Side-chain replacements in a minibinder against a staphylococcal DUF1722 protein

We start from a 64-residue minibinder, with two helices joined by a loop, for which the modelling finds no reliable placement on its target, a DUF1722 domain-containing protein from Staphylococcus. Every structure and binding effect here comes from computation, not measurement.

The target sequence is MSKQYEIEQLWKQHKYEVLWHDQNKYKAIREKLKYSTTIEEIETLINEAINTTPSKGSIVNAYDHMWGYFKRKCSSSEKNLHNYLKEAFKKEEIDETYLLQFLKSMANYYDISYIKTSTIIQKIN

The starting binder is SNLSPEENIIADAMDQRLPRRAHRLFRAHLQEVDKYGGMTPKAYRLWAMAMEAFDQILAIAALQ

Predicted starting complex, target first:
Amino acid sequence: MSKQYEIEQLWKQHKYEVLWHDQNKYKAIREKLKYSTTIEEIETLINEAINTTPSKGSIVNAYDHMWGYFKRKCSSSEKNLHNYLKEAFKKEEIDETYLLQFLKSMANYYDISYIKTSTIIQKIN
Amino acid sequence: SNLSPEENIIADAMDQRLPRRAHRLFRAHLQEVDKYGGMTPKAYRLWAMAMEAFDQILAIAALQ
């Protein structure tokens, strides 16, 4: 298996966890990936991002990006739930666990492999 | 009882019991999927129950 394929799979699995924690580090890793790099360099950058404390804004941004996989498939009830949960999180009425459990449920229901295999989703119980 | 059935539903939504029920149903759905490695008939039913609970939340919010 090629080194480039391994780097691509590593990034594919971690990109939404990175985005959840830090949008600037997400963008920096995307820029790094345009050039020759190593899996060890990308692993280091991912770990640095994940050690950053996520903000309300970074969470909402990553949540919206992942929701994009469902926009063409979802029912009106599911779209309304999406908006309700996002606003409730922004108002601090719920924590991020509600957002992640909803996304994981949607990914399982619609069988969206990209979201199902994302590390931010796999870490939720 | 101090409250009618309609007033109890509204009180439950305001006290976050209905949102917590919807969340528990999502968790039960995920537990079923994890246990059997995929969507089972029960996992589909738990999803449907979660969506029904949420529709009640939205209907109550529209009454306010």

Each candidate is built on the best design so far, the incumbent, and compared with it. Residues numbered up to 64 are the binder's; the target residues we meet are numbered 77 and above.

First comes P19→W + L30→Q + M51→Q: likely a poorer binder than the start. Two replacements lie in the first helix and one in the second. Neither design settles into a trustworthy pose, so contacts cannot explain the difference.

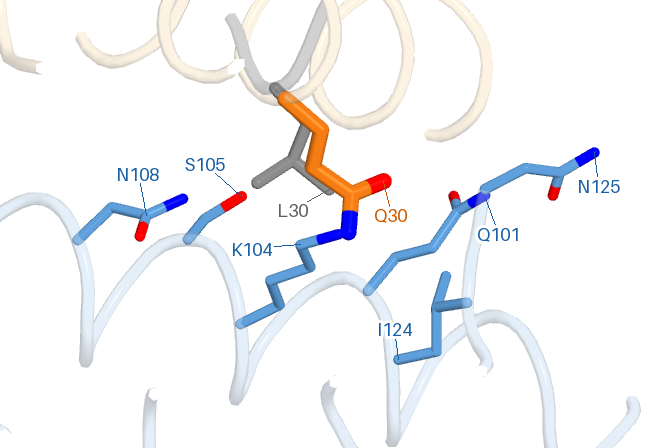
L30→Q near target Q101, K104, S105 and N108, with the old side chain gray, the new one orange and target residues blue. The close-ups each come from a single predicted structure, whose polar contacts are dashed; some don't hold up in repeat predictions, and the text doesn't count them.

When W47→V is modelled in the second helix, the complex is destabilized. Valine is much smaller than tryptophan and less comfortable in a helix, but with the pose still uncertain, either explanation is a guess. We keep the start.

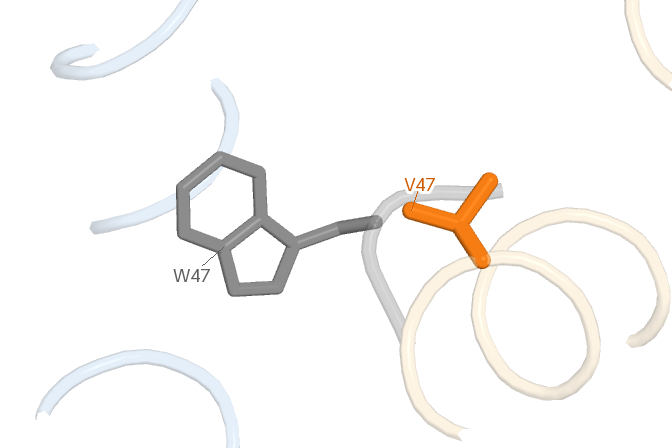
W47→V, with the old binder laid onto the new pose and no target residue close enough to draw.

For this binder, L30→N is predicted to help binding greatly. We now have a defined pose. From the first helix, N30 hydrogen-bonds to the side chains of target Q101, S105 and N108 and to the backbone of Q101 and S105, while resting against K104 and S105. Its amide can both donate and accept hydrogen bonds, which plausibly suits this polar patch far better than leucine does. This candidate becomes the incumbent.

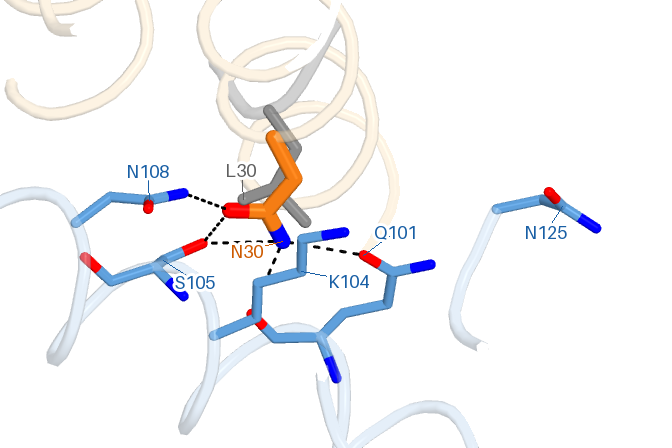
L30→N with target Q101, K104, S105 and N108.

The W47→M variant brings no predicted gain and no loss. Tryptophan touches target E78, S105, M106 and Y109, whereas methionine reaches only Y109, and binder H29 picks up N108. The large ring seems dispensable, but the incumbent stays.

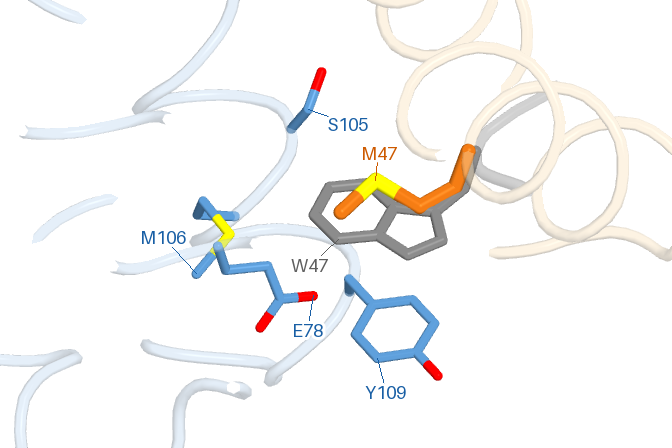
W47→M with target E78, S105, M106 and Y109.

With P19→V + W47→F + F54→V, the binder is expected to hold the target more avidly. V19 lies against target Y84 and Y98, as proline did. In the second helix, F47 keeps S105 and Y109 but gives up E78 and M106, and V54 keeps L81 but gives up N80 and Y84. Elsewhere, binder H29 gains N108 and L58 gains S77, while M51 leaves L81. Removing proline may steady the first helix, or smaller side chains may seat better; we cannot apportion credit. All three are carried forward.

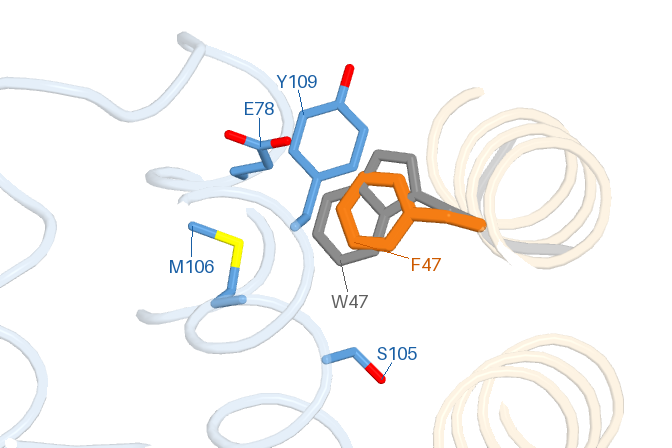
W47→F with target E78, S105, M106 and Y109.

For the F26→L variant, the computed affinity declines. This first-helix ring touches target L81, Q101, F102 and S105. Leucine preserves the hydrogen bond from its backbone to S105 but no longer reaches L81 or Q101, suggesting that this partly hydrophobic site needs the breadth of the ring.

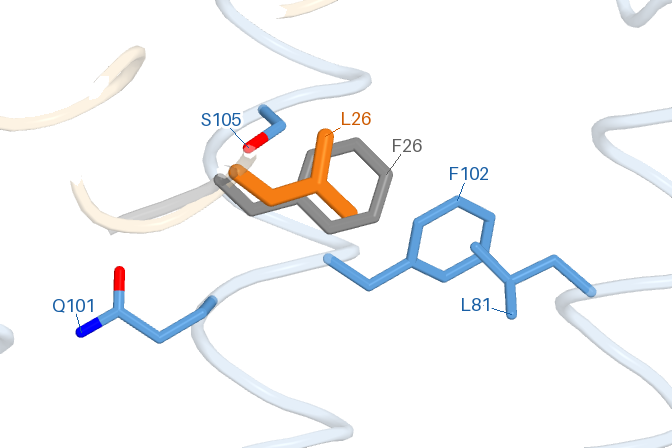
F26→L with target L81, Q101, F102 and S105.

Next is D55→E in the second helix: likely on par with the incumbent. Either carboxylate hydrogen-bonds to target S77, so the extra methylene appears to matter little. We retain aspartate.

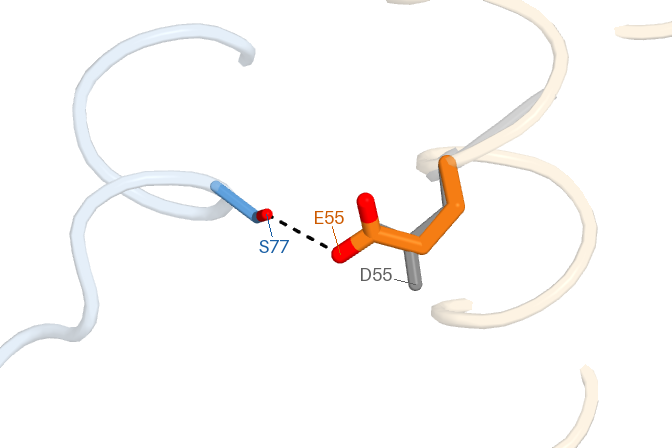
D55→E with target S77.

When D15→K + R27→K + V54→H is modelled, the complex is about as stable as before. H54 adds a hydrogen bond to target N80 and contact with Y84, keeping L81. In the first helix, K27 stays against Q101 but lacks arginine's bond to the N125 backbone, and K15 loses a glancing touch on Y84. Gains and losses may cancel, and the incumbent stands.

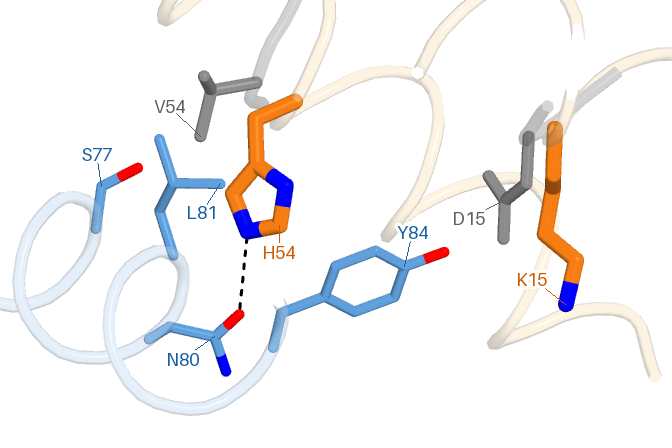
V54→H and D15→K with target S77, N80, L81 and Y84.

For this binder, N30→T + Y44→V + M51→N is predicted to hinder binding. Threonine reduces the hydrogen-bond network at position 30 to a bond with target Q101. In the second helix, V44 falls short of Y109, and N51 only grazes E78, where methionine lay against both S77 and E78. Any of these losses could contribute.

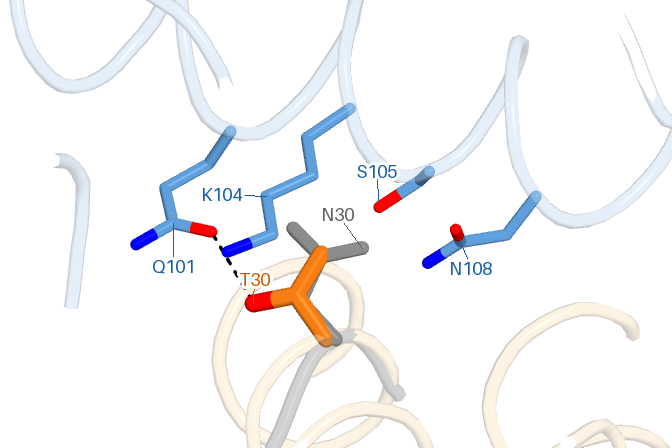
N30→T with target Q101, K104, S105 and N108.

The F47→Q variant comes out roughly even in the predictions and is not adopted. Glutamine still meets target Y109, though not S105. Binder F26 and N30 each lose a hydrogen bond to S105 as well, so the contacts do not readily explain the tie. Evidently position 47 need not be aromatic.

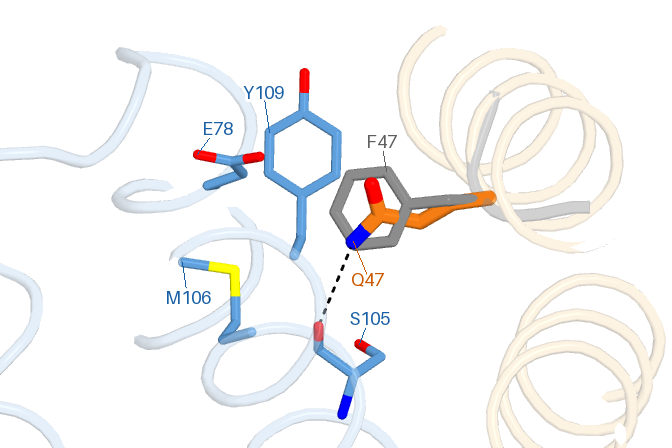
F47→Q with target E78, S105, M106 and Y109.

With H29→K + M39→S + D55→H, the binder is expected to bind far less avidly. In the loop, methionine covered target N108 and Y109, while the short serine makes no lasting contact. In the first helix, K29 trades packing against S105 and N108 for hydrogen bonds to S105, as binder F26 and N30 each lose one to that serine. H55 still bonds to S77. Lost loop packing and competition for S105 are both plausible causes.

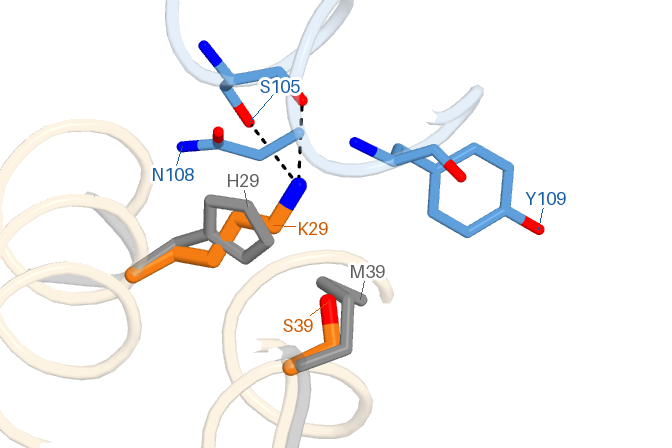
H29→K and M39→S with target S105, N108 and Y109.

For the V19→F + F47→V + A61→L variant, the predicted affinity falls. F19 keeps target Y84 but exchanges Y98 for L85, and V47 retains only Y109. Near the end of the second helix, L61 leans on Y84, which alanine merely brushed, while binder I57 loses it. Added bulk may crowd Y84, though valine at 47 also fared poorly earlier.

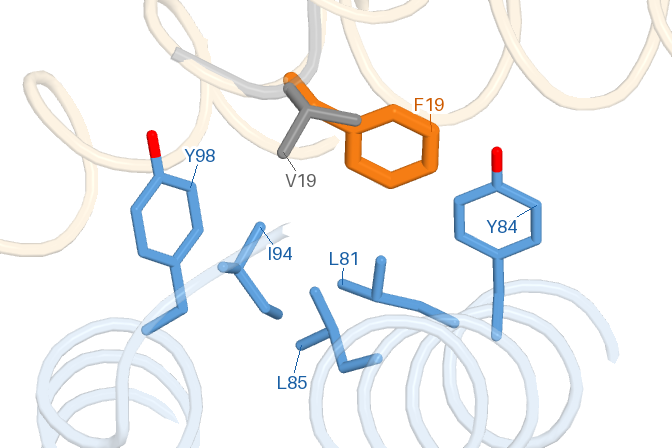
V19→F with target L81, Y84, L85, I94 and Y98.

Now V33→T in the first helix: likely as good a binder as the incumbent, which we keep. Threonine, similar in shape to valine, stays against target N108 and adds a hydrogen bond to it. That bond perhaps only repays the cost of taking the hydroxyl out of water.

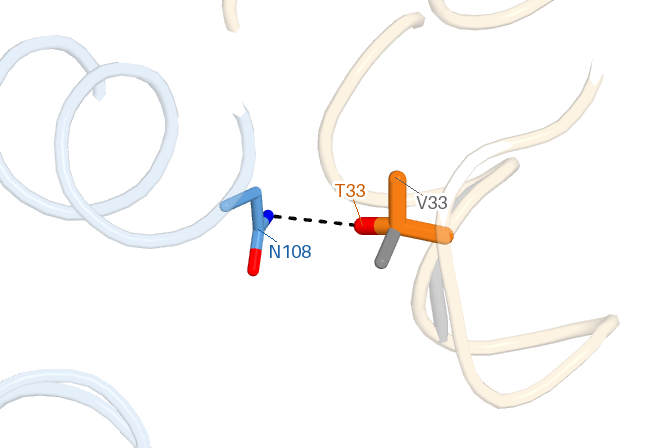
V33→T with target N108.

When Y44→F + F47→M + D55→I is modelled, the complex is strongly destabilized, and no dependable pose remains. In the incumbent, Y44 and F47 both meet target Y109, and D55 bonds to S77. Isoleucine's side chain cannot make that bond, and methionine at 47 was tolerated earlier, so suspicion leans toward positions 55 and 44, without new contacts to check it.

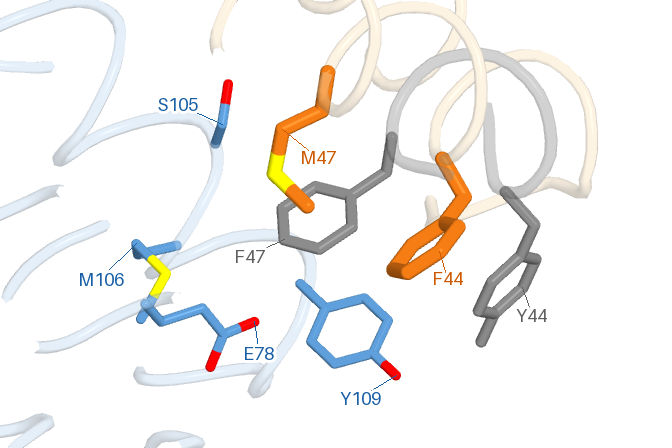
F47→M and Y44→F with target E78, S105, M106 and Y109.

For this binder, H23→I + H29→Y + M51→H weakens the computed binding. In the first helix, I23 keeps target Y98 and Q101 but loses T97. Y29 reaches Y109 and bonds to its backbone, while binder Y44 loses Y109 and M39 loses N108. H51 bonds to E78 but leaves S77. The new hydrogen bonds may not make up for the displaced packing.

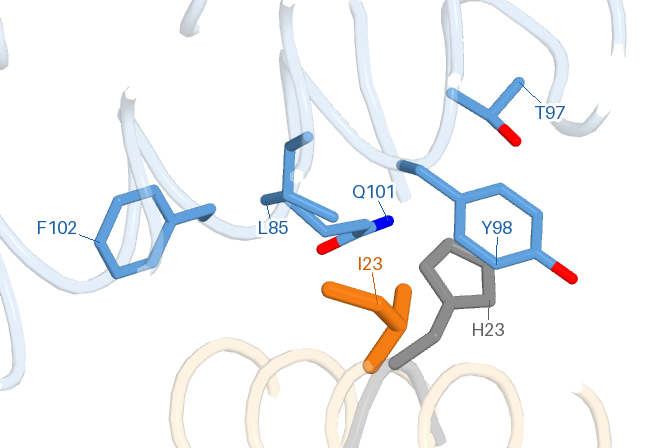
H23→I with target L85, T97, Y98, Q101 and F102.

The N30→I + M51→T + I57→M variant is one to drop, predicted to bind far worse. I30 touches only target Q101, with all of asparagine's hydrogen bonds gone. T51 keeps S77 and E78 and adds L81, and M57 still meets Y84 from the second helix. The pose shifts, taking binder V19 off Y84 and Y98. Losing N30 is the likeliest cause, given how leucine fared there, although this candidate does not isolate it.

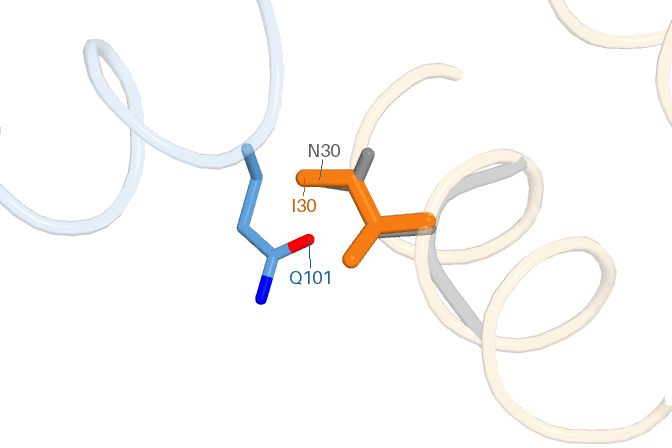
N30→I with target Q101, the old binder laid onto the new pose.

The best design overall therefore carries P19→V + L30→N + W47→F + F54→V. It has a confidently modelled interface and is predicted to bind far better than the start.

Its sequence is SNLSPEENIIADAMDQRLVRRAHRLFRAHNQEVDKYGGMTPKAYRLFAMAMEAVDQILAIAALQ

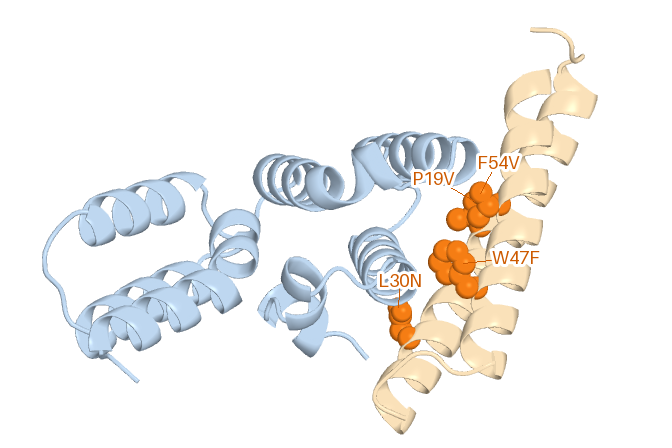
The whole final complex, target pale blue and binder pale orange, with side chains that differ from the start as orange spheres.

So what does this target want? Above all, the predictions favor asparagine at binder position 30, bonding to target Q101, S105 and N108, and next to it phenylalanine at 26, spanning L81 and F102. Single replacements support both. Combined replacements suggest, less firmly, keeping M39 and Y44 against target Y109, histidines at 23 and 29, methionine at 51, a hydrogen-bonding partner for target S77 at 55, and a compact valine at 19.

There is latitude at 47, where methionine and glutamine are tolerated alongside the aromatics, and for conservative changes at 33 and 55. The predictions disfavor aliphatic side chains at 30, leucine at 26 and, more tentatively, valine at 47 and bulky rings at 19. They also give no reason to trade established packing for an extra hydrogen bond at the edge of the interface.